A binder for this site on the UPF0102 protein SAMN05660706_10626, from Eubacteriales, had to meet charged, polar and hydrophobic groups at close quarters. The helical part of the site ran from a cluster of arginines and lysine, past a glutamine and a tyrosine, to leucine and valine. Neighboring loops added charges of both signs and exposed backbone.

Target sequence: MTLQRRRLGIRGENIAASYLQKKGLRIVERNYRCRLGEIDIIARDGGCLIFVEVRTKSTRTFGLPQESITAAKVRKLRRLAQYYLVQRSMGELNVRFDVVAVNCVEDMQITHIENAF

Starting binder, a 92-residue miniprotein: GETEEERKERIARFVRMVAASIRANREYFLAADADDLPDIIELLEAIIRYLERSIPTLARFGFEEDVEALRELLADMRRVLAYVQRRLAASQ

Binder helix 1 lay against target Q82, L85 and the S89–L93 loop, while helix 2 covered target R35, L36, R79, Y83 and V86. All structures and binding outcomes came from computational prediction, and none was measured. Each step applied one or more changes to the template, the best design up to that point, and was compared with it.

In step 1, V18M made the design far less likely to bind, by the model. Binder V18, on helix 1, had only grazed target Q82, L85 and V86. The methionine variant could not be placed reliably on the target, so no new contacts were available to explain the loss.

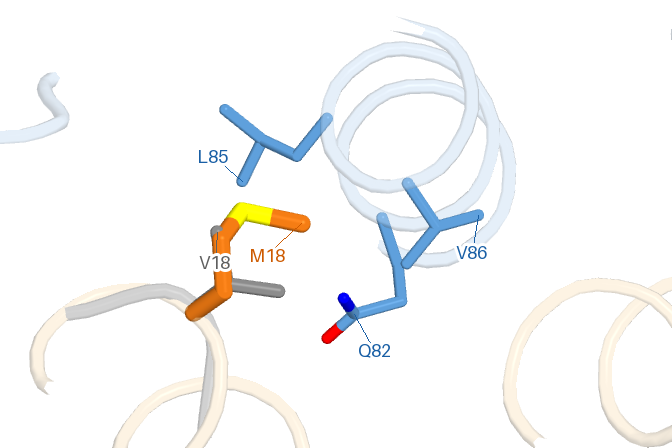
V18M laid onto the template's pose, with the old side chain in gray, the new one in orange and target Q82, L85 and V86 in blue. Each close-up shows one of several predicted models, with close polar atoms joined by dashes; the text counts only contacts that most of the models share.

Step 2 combined E42W and Y50I, and computed binding fell sharply. On helix 2, E42 had formed a salt bridge with target R35 and touched L36, while binder Y50 rested on target V86. No dependable complex emerged, and either the lost charge or the altered packing could have been responsible.

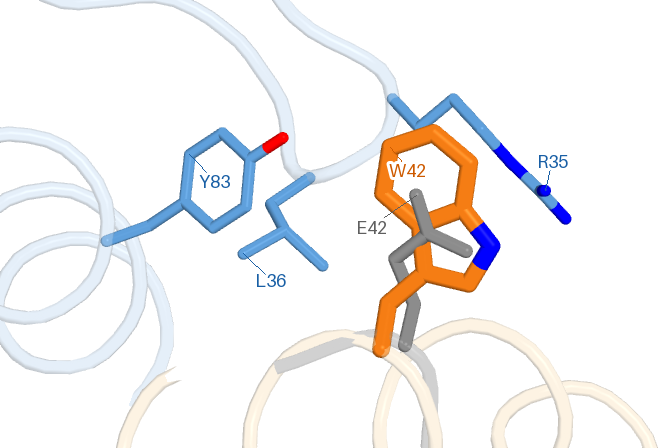
E42W beside target R35, L36 and Y83.

I22N and D39F, in step 3, were predicted to destabilize the complex severely. The backbone of binder I22 had hydrogen-bonded to target Q82, and binder D39 had lain against target L36. The variant's placement was uncertain, and the effect of a polar group on helix 1 could not be separated from that of added bulk on helix 2.

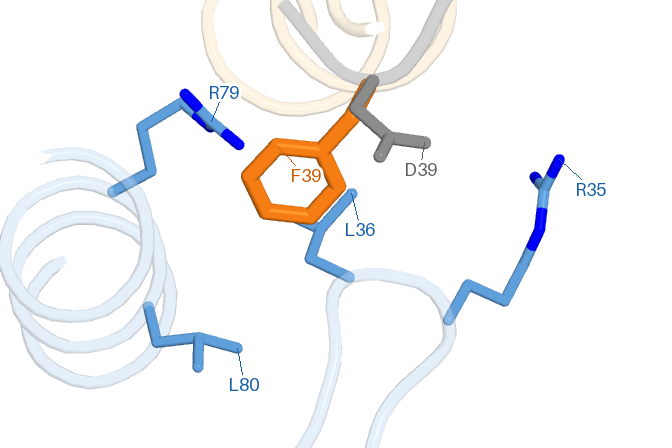
D39F laid onto the template's pose, near target R35, L36, R79 and L80.

Step 4, V18L, left computed binding about the same. Leucine packed against target L85 and V86, which valine had scarcely reached. Losses elsewhere may have offset this, including the hydrogen bond from binder I22 to target Q82 and the contact of binder M17 with target L93. The change was not kept.

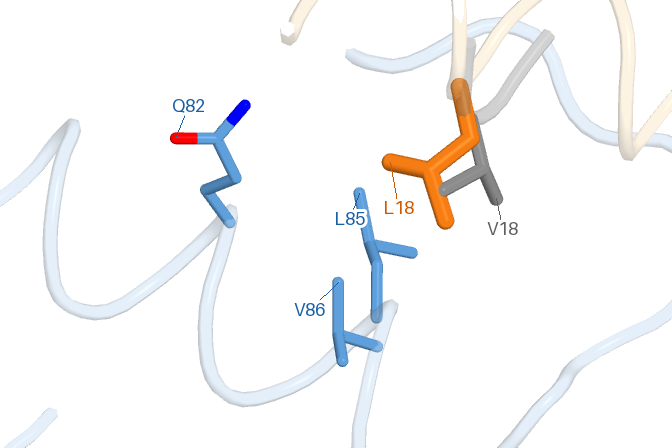
V18L with target Q82, L85 and V86.

In step 5, F14N with A46L was expected to reduce affinity greatly. F14, on helix 1, had covered target loop residues S89, M90 and G91, and A46, on helix 2, had sat against target Y83. The model found no convincing arrangement, and the loss could not be assigned to either change.

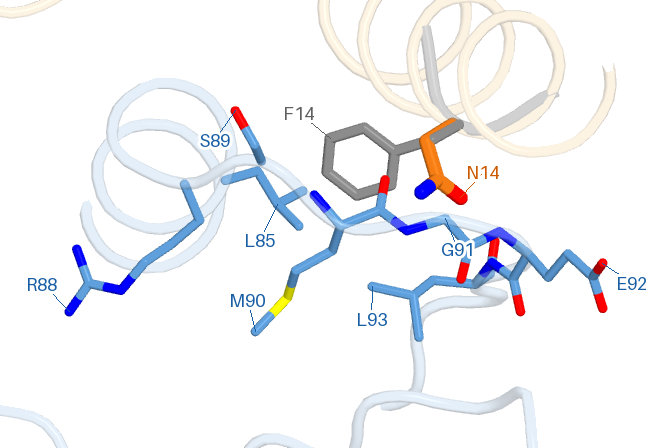
F14N laid onto the template's pose, beside target L85 and R88–L93.

Step 6 introduced R10H and R13Y, with little effect on predicted affinity. Both helix 1 arginines had contacted target E92, R13 through a salt bridge. H10 made no consistent contact, whereas Y13 leaned on target L93. The salt bridge appeared dispensable or replaceable by packing, and the starting design remained the template.

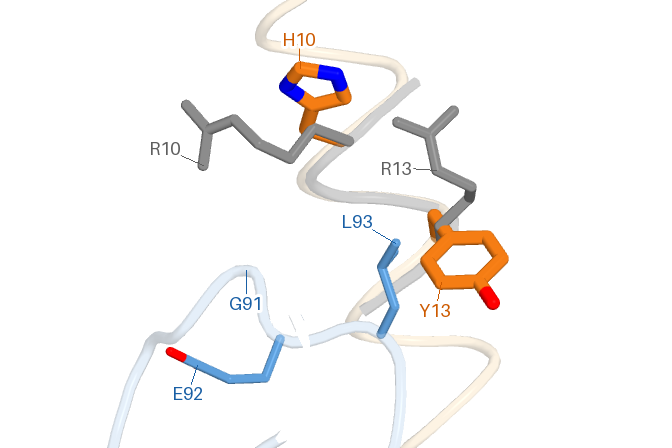
R10H and R13Y near target G91, E92 and L93.

With L43F in step 7, computed binding dropped steeply. Binder L43 had nestled among target R79, Q82 and Y83, and the phenylalanine variant had no well-defined binding mode. A rigid aromatic ring was probably too large for that space.

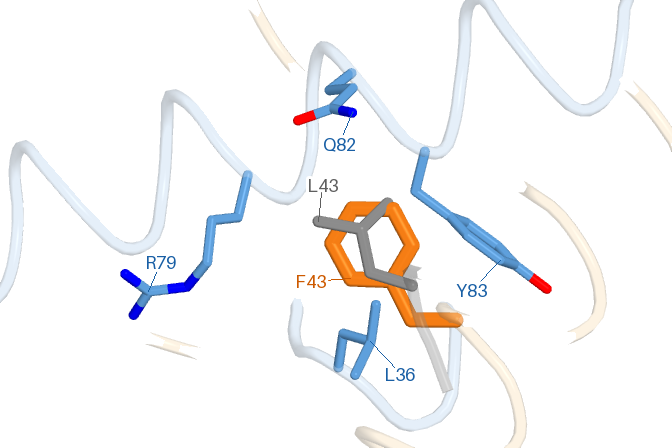
L43F among target L36, R79, Q82 and Y83.

Step 8 paired V18M with D39G, and the design was far more likely to bind, by the model. M18 packed against target Q82, L85 and V86, while G39 only brushed target R35 and L36. Binder Y28, P38 and L43 gained contacts with target R79, R35 and L36, respectively, although the losses included the salt bridge from binder D33 to target R75.

Because V18M alone had fared so poorly, its value evidently depended on position 39. Removing the aspartate side chain may have let the binder settle in a way that accommodated methionine, but D39G was never tested alone. Both changes entered the template.

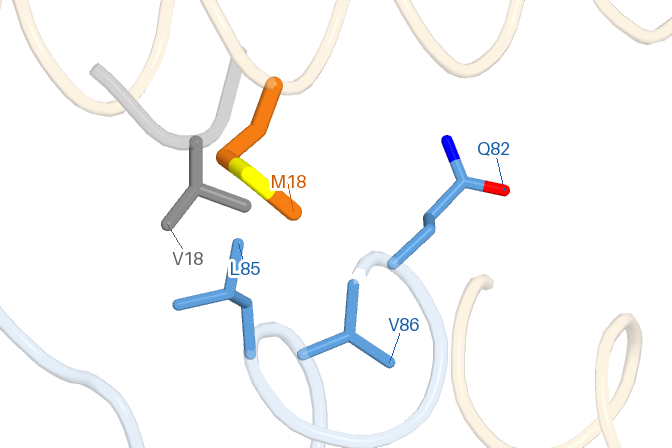
V18M against target Q82, L85 and V86.

In step 9, P38W was predicted to destabilize the complex strongly. Tryptophan lay against target R35 just as proline had, so the contacts did not explain the result at this position early in helix 2.

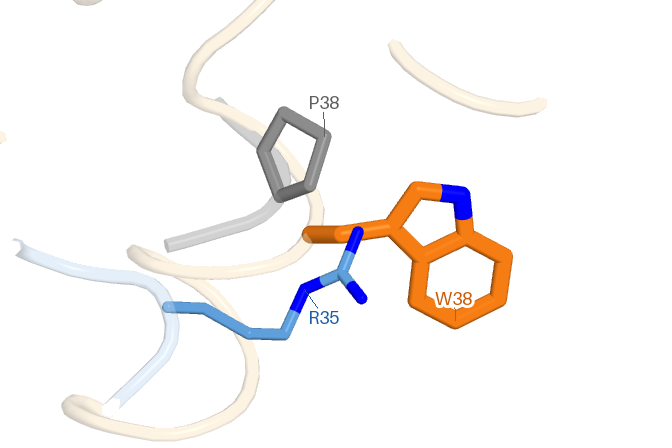
P38W next to target R35.

E42Y and A46L, in step 10, made binding much less likely, by the model. They removed the carboxylate that paired with target R35 and enlarged the side chain facing target Y83, and no reliable complex was obtained. A46L had also been present in step 5, which cast suspicion on it without isolating it.

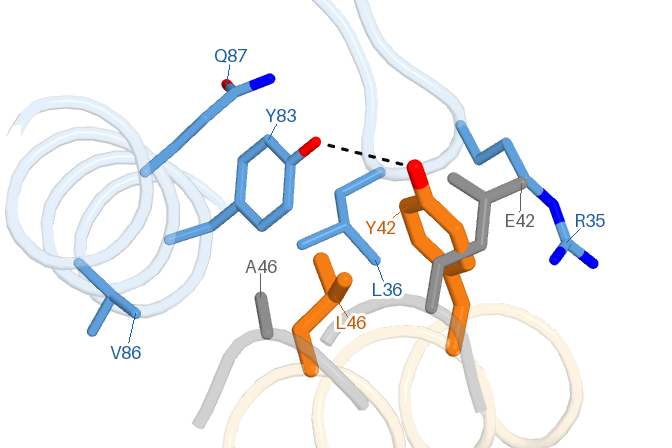
E42Y and A46L with target R35, L36, Y83, V86 and Q87.

Step 11, S21T, was expected to reduce affinity. On helix 1, S21 had hydrogen-bonded to target Q82 through both side chain and backbone, whereas threonine merely packed against it. The added methyl group may have kept the hydroxyl from aligning with the glutamine amide.

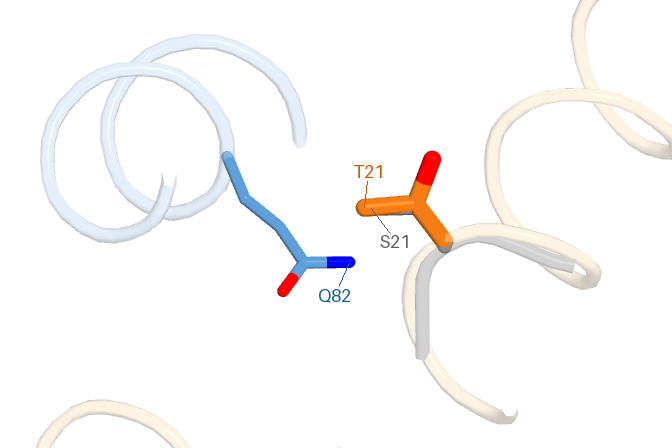
S21T facing target Q82.

Computed binding was essentially unchanged by L43P in step 12. Proline retained leucine's contacts with target L36 and Y83, despite its tendency to distort helices. Binder P38 and E42 lost their hold on target R35, while binder Y28 reached target L36, perhaps in compensation. The template kept leucine.

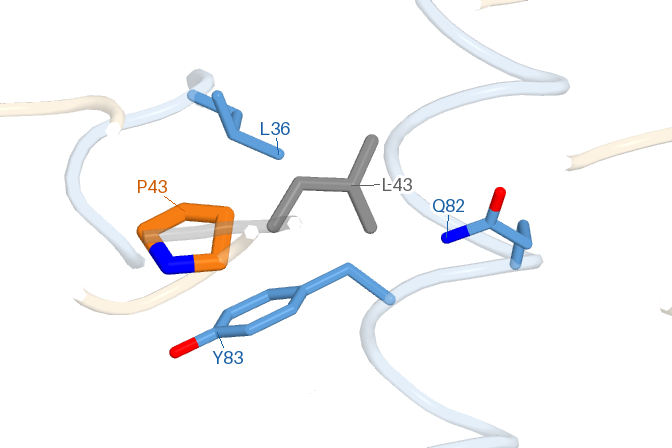
L43P with target L36, Q82 and Y83.

In step 13, L43I lowered computed binding by a large margin. Isoleucine also touched target L36 and Y83, so the contacts offered no explanation. Since proline had been tolerated and phenylalanine had not, side-chain shape seemed to matter more here than hydrophobicity.

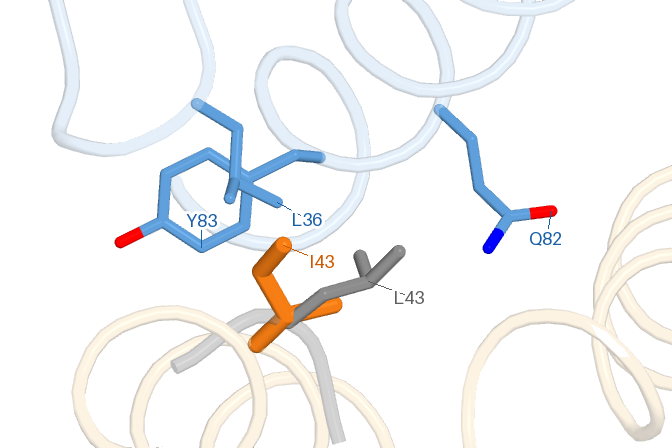
L43I with target L36, Q82 and Y83.

A46K, in step 14, was predicted to be strongly destabilizing to the complex. A long, charged side chain replaced the methyl group against target Y83, and the binder could no longer be positioned with confidence. Together with the A46L variants, this suggested that there was little room beside the tyrosine.

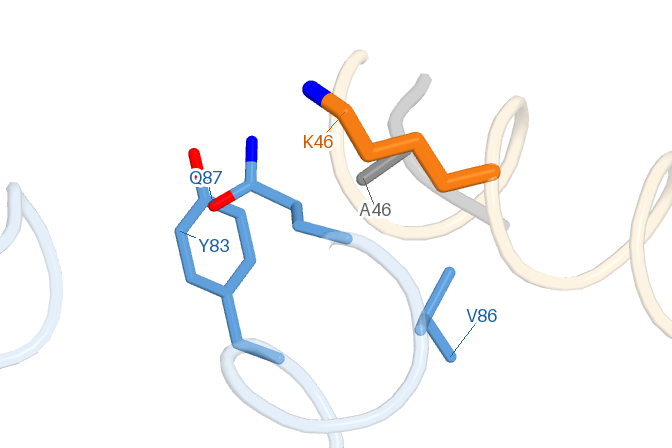
A46K near target Y83, V86 and Q87.

In step 15, F14S was expected to enhance affinity. Phenylalanine had packed against target L85, M90, G91 and E92, while serine hydrogen-bonded to E92 and to the backbone of G91. The binder shifted, bringing its M17 against target E92 and its M18 against target G91, and restoring the salt bridge from binder D33 to target R75. A small hydroxyl side chain plausibly suited the loop's exposed polar groups better than a ring did. The change was carried forward.

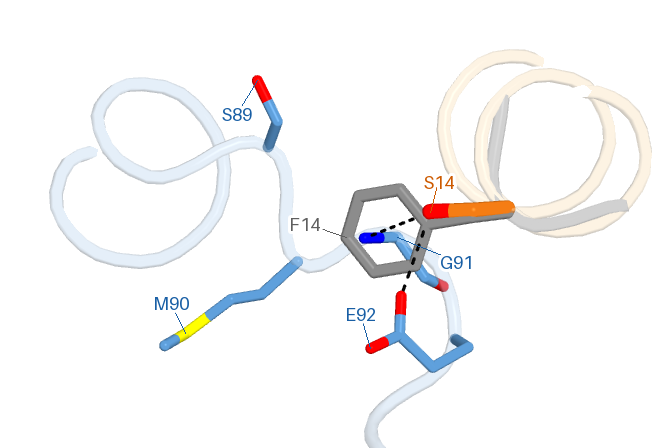
F14S with the earlier binder laid onto the new pose, beside target S89, M90, G91 and E92.

Step 16, D36E, was predicted to stabilize the complex. On helix 2, D36 had formed salt bridges with target R75 and R79, and the longer glutamate paired with R79 alone. Binder M18 and Y28 gained packing against target S89 and R75, respectively, and the backbone of binder I22 again bonded to target Q82. The salt bridges of binder D33 and E42 were lost, as was a hydrogen bond from Y28 to target R79, so the benefit probably came from overall fit more than from charge pairing. E36 joined the template.

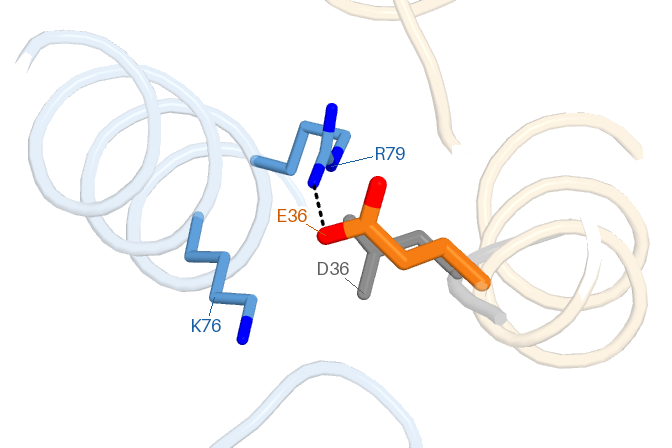
D36E with the earlier binder laid onto the new pose, near target K76 and R79.

M17N and E42F, in step 17, left the design about as likely to bind, by the model. Binder M17 had rested on target E92, which N17 hardly reached. F42 gave up glutamate's hydrogen bond to target Y83 but spread across target R35, L36 and Y83. Salt bridges from binder D33 and E36 to target R75 formed as the bond from binder I22 to target Q82 disappeared. Gains and losses may have balanced, and neither change was retained.

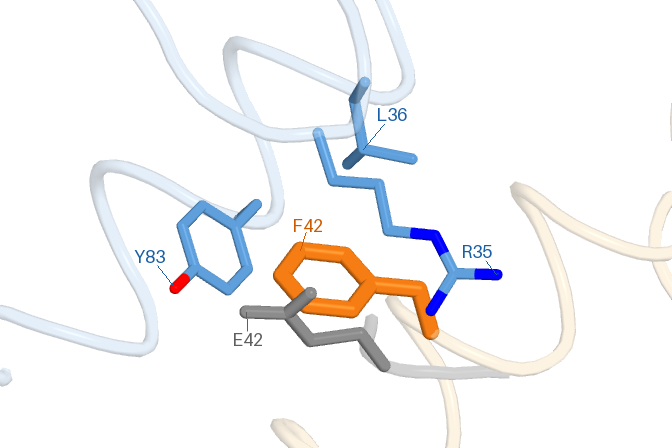
E42F against target R35, L36 and Y83.

In step 18, Y28N had no appreciable effect on computed binding. The helix 1 tyrosine had packed against target R75 and R78. Asparagine instead lay against target R75 and R79, adding hydrogen bonds to R79 and to the R75 backbone, while binder A31 lost its bond to R75. Polar contacts apparently substituted for aromatic packing without surpassing it, and Y28 stayed.

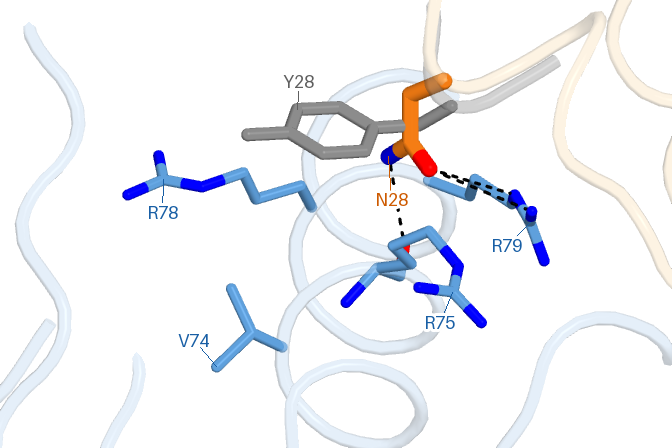
Y28N with target V74, R75, R78 and R79.

The best design was the template from step 16, carrying F14S, V18M, D36E and D39G. Its interface was predicted with confidence, and by the model it was far more likely to bind than the starting design.

Final sequence: GETEEERKERIARSVRMMAASIRANREYFLAADADELPGIIELLEAIIRYLERSIPTLARFGFEEDVEALRELLADMRRVLAYVQRRLAASQ

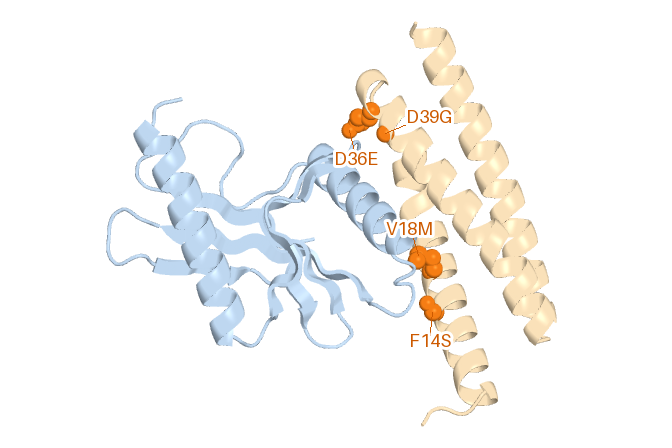
The whole final complex, with the target in pale blue, the binder in pale orange and the side chains that differ from the start as orange spheres.

Overall, the predictions favored a helix 1 that matched each part of the target in turn. Binder S14 offered a small hydrogen-bonding group to the target's G91–E92 loop, and binder M18 covered target L85 and V86, though it was favored only alongside glycine at binder position 39. Binder S21, N25 and the I22 backbone hydrogen-bonded to target Q82. On helix 2, the predictions favored glutamate at position 36 to pair with target R79, leucine at 43 and alanine at 46 against target Y83, with binder I40 and Y50 extending the packing to target R79 and V86.

Binder positions 10, 13, 17 and 28 tolerated the substitutions tried, and position 42 accepted phenylalanine in one pairing. The predictions argued against threonine at 21, tryptophan at 38, phenylalanine or isoleucine at 43, and lysine, or probably any large side chain, at 46. Changes at binder positions 22 and 50, like phenylalanine at 39 and tryptophan or tyrosine at 42, were disfavored only as parts of pairs, so their individual costs remained unknown.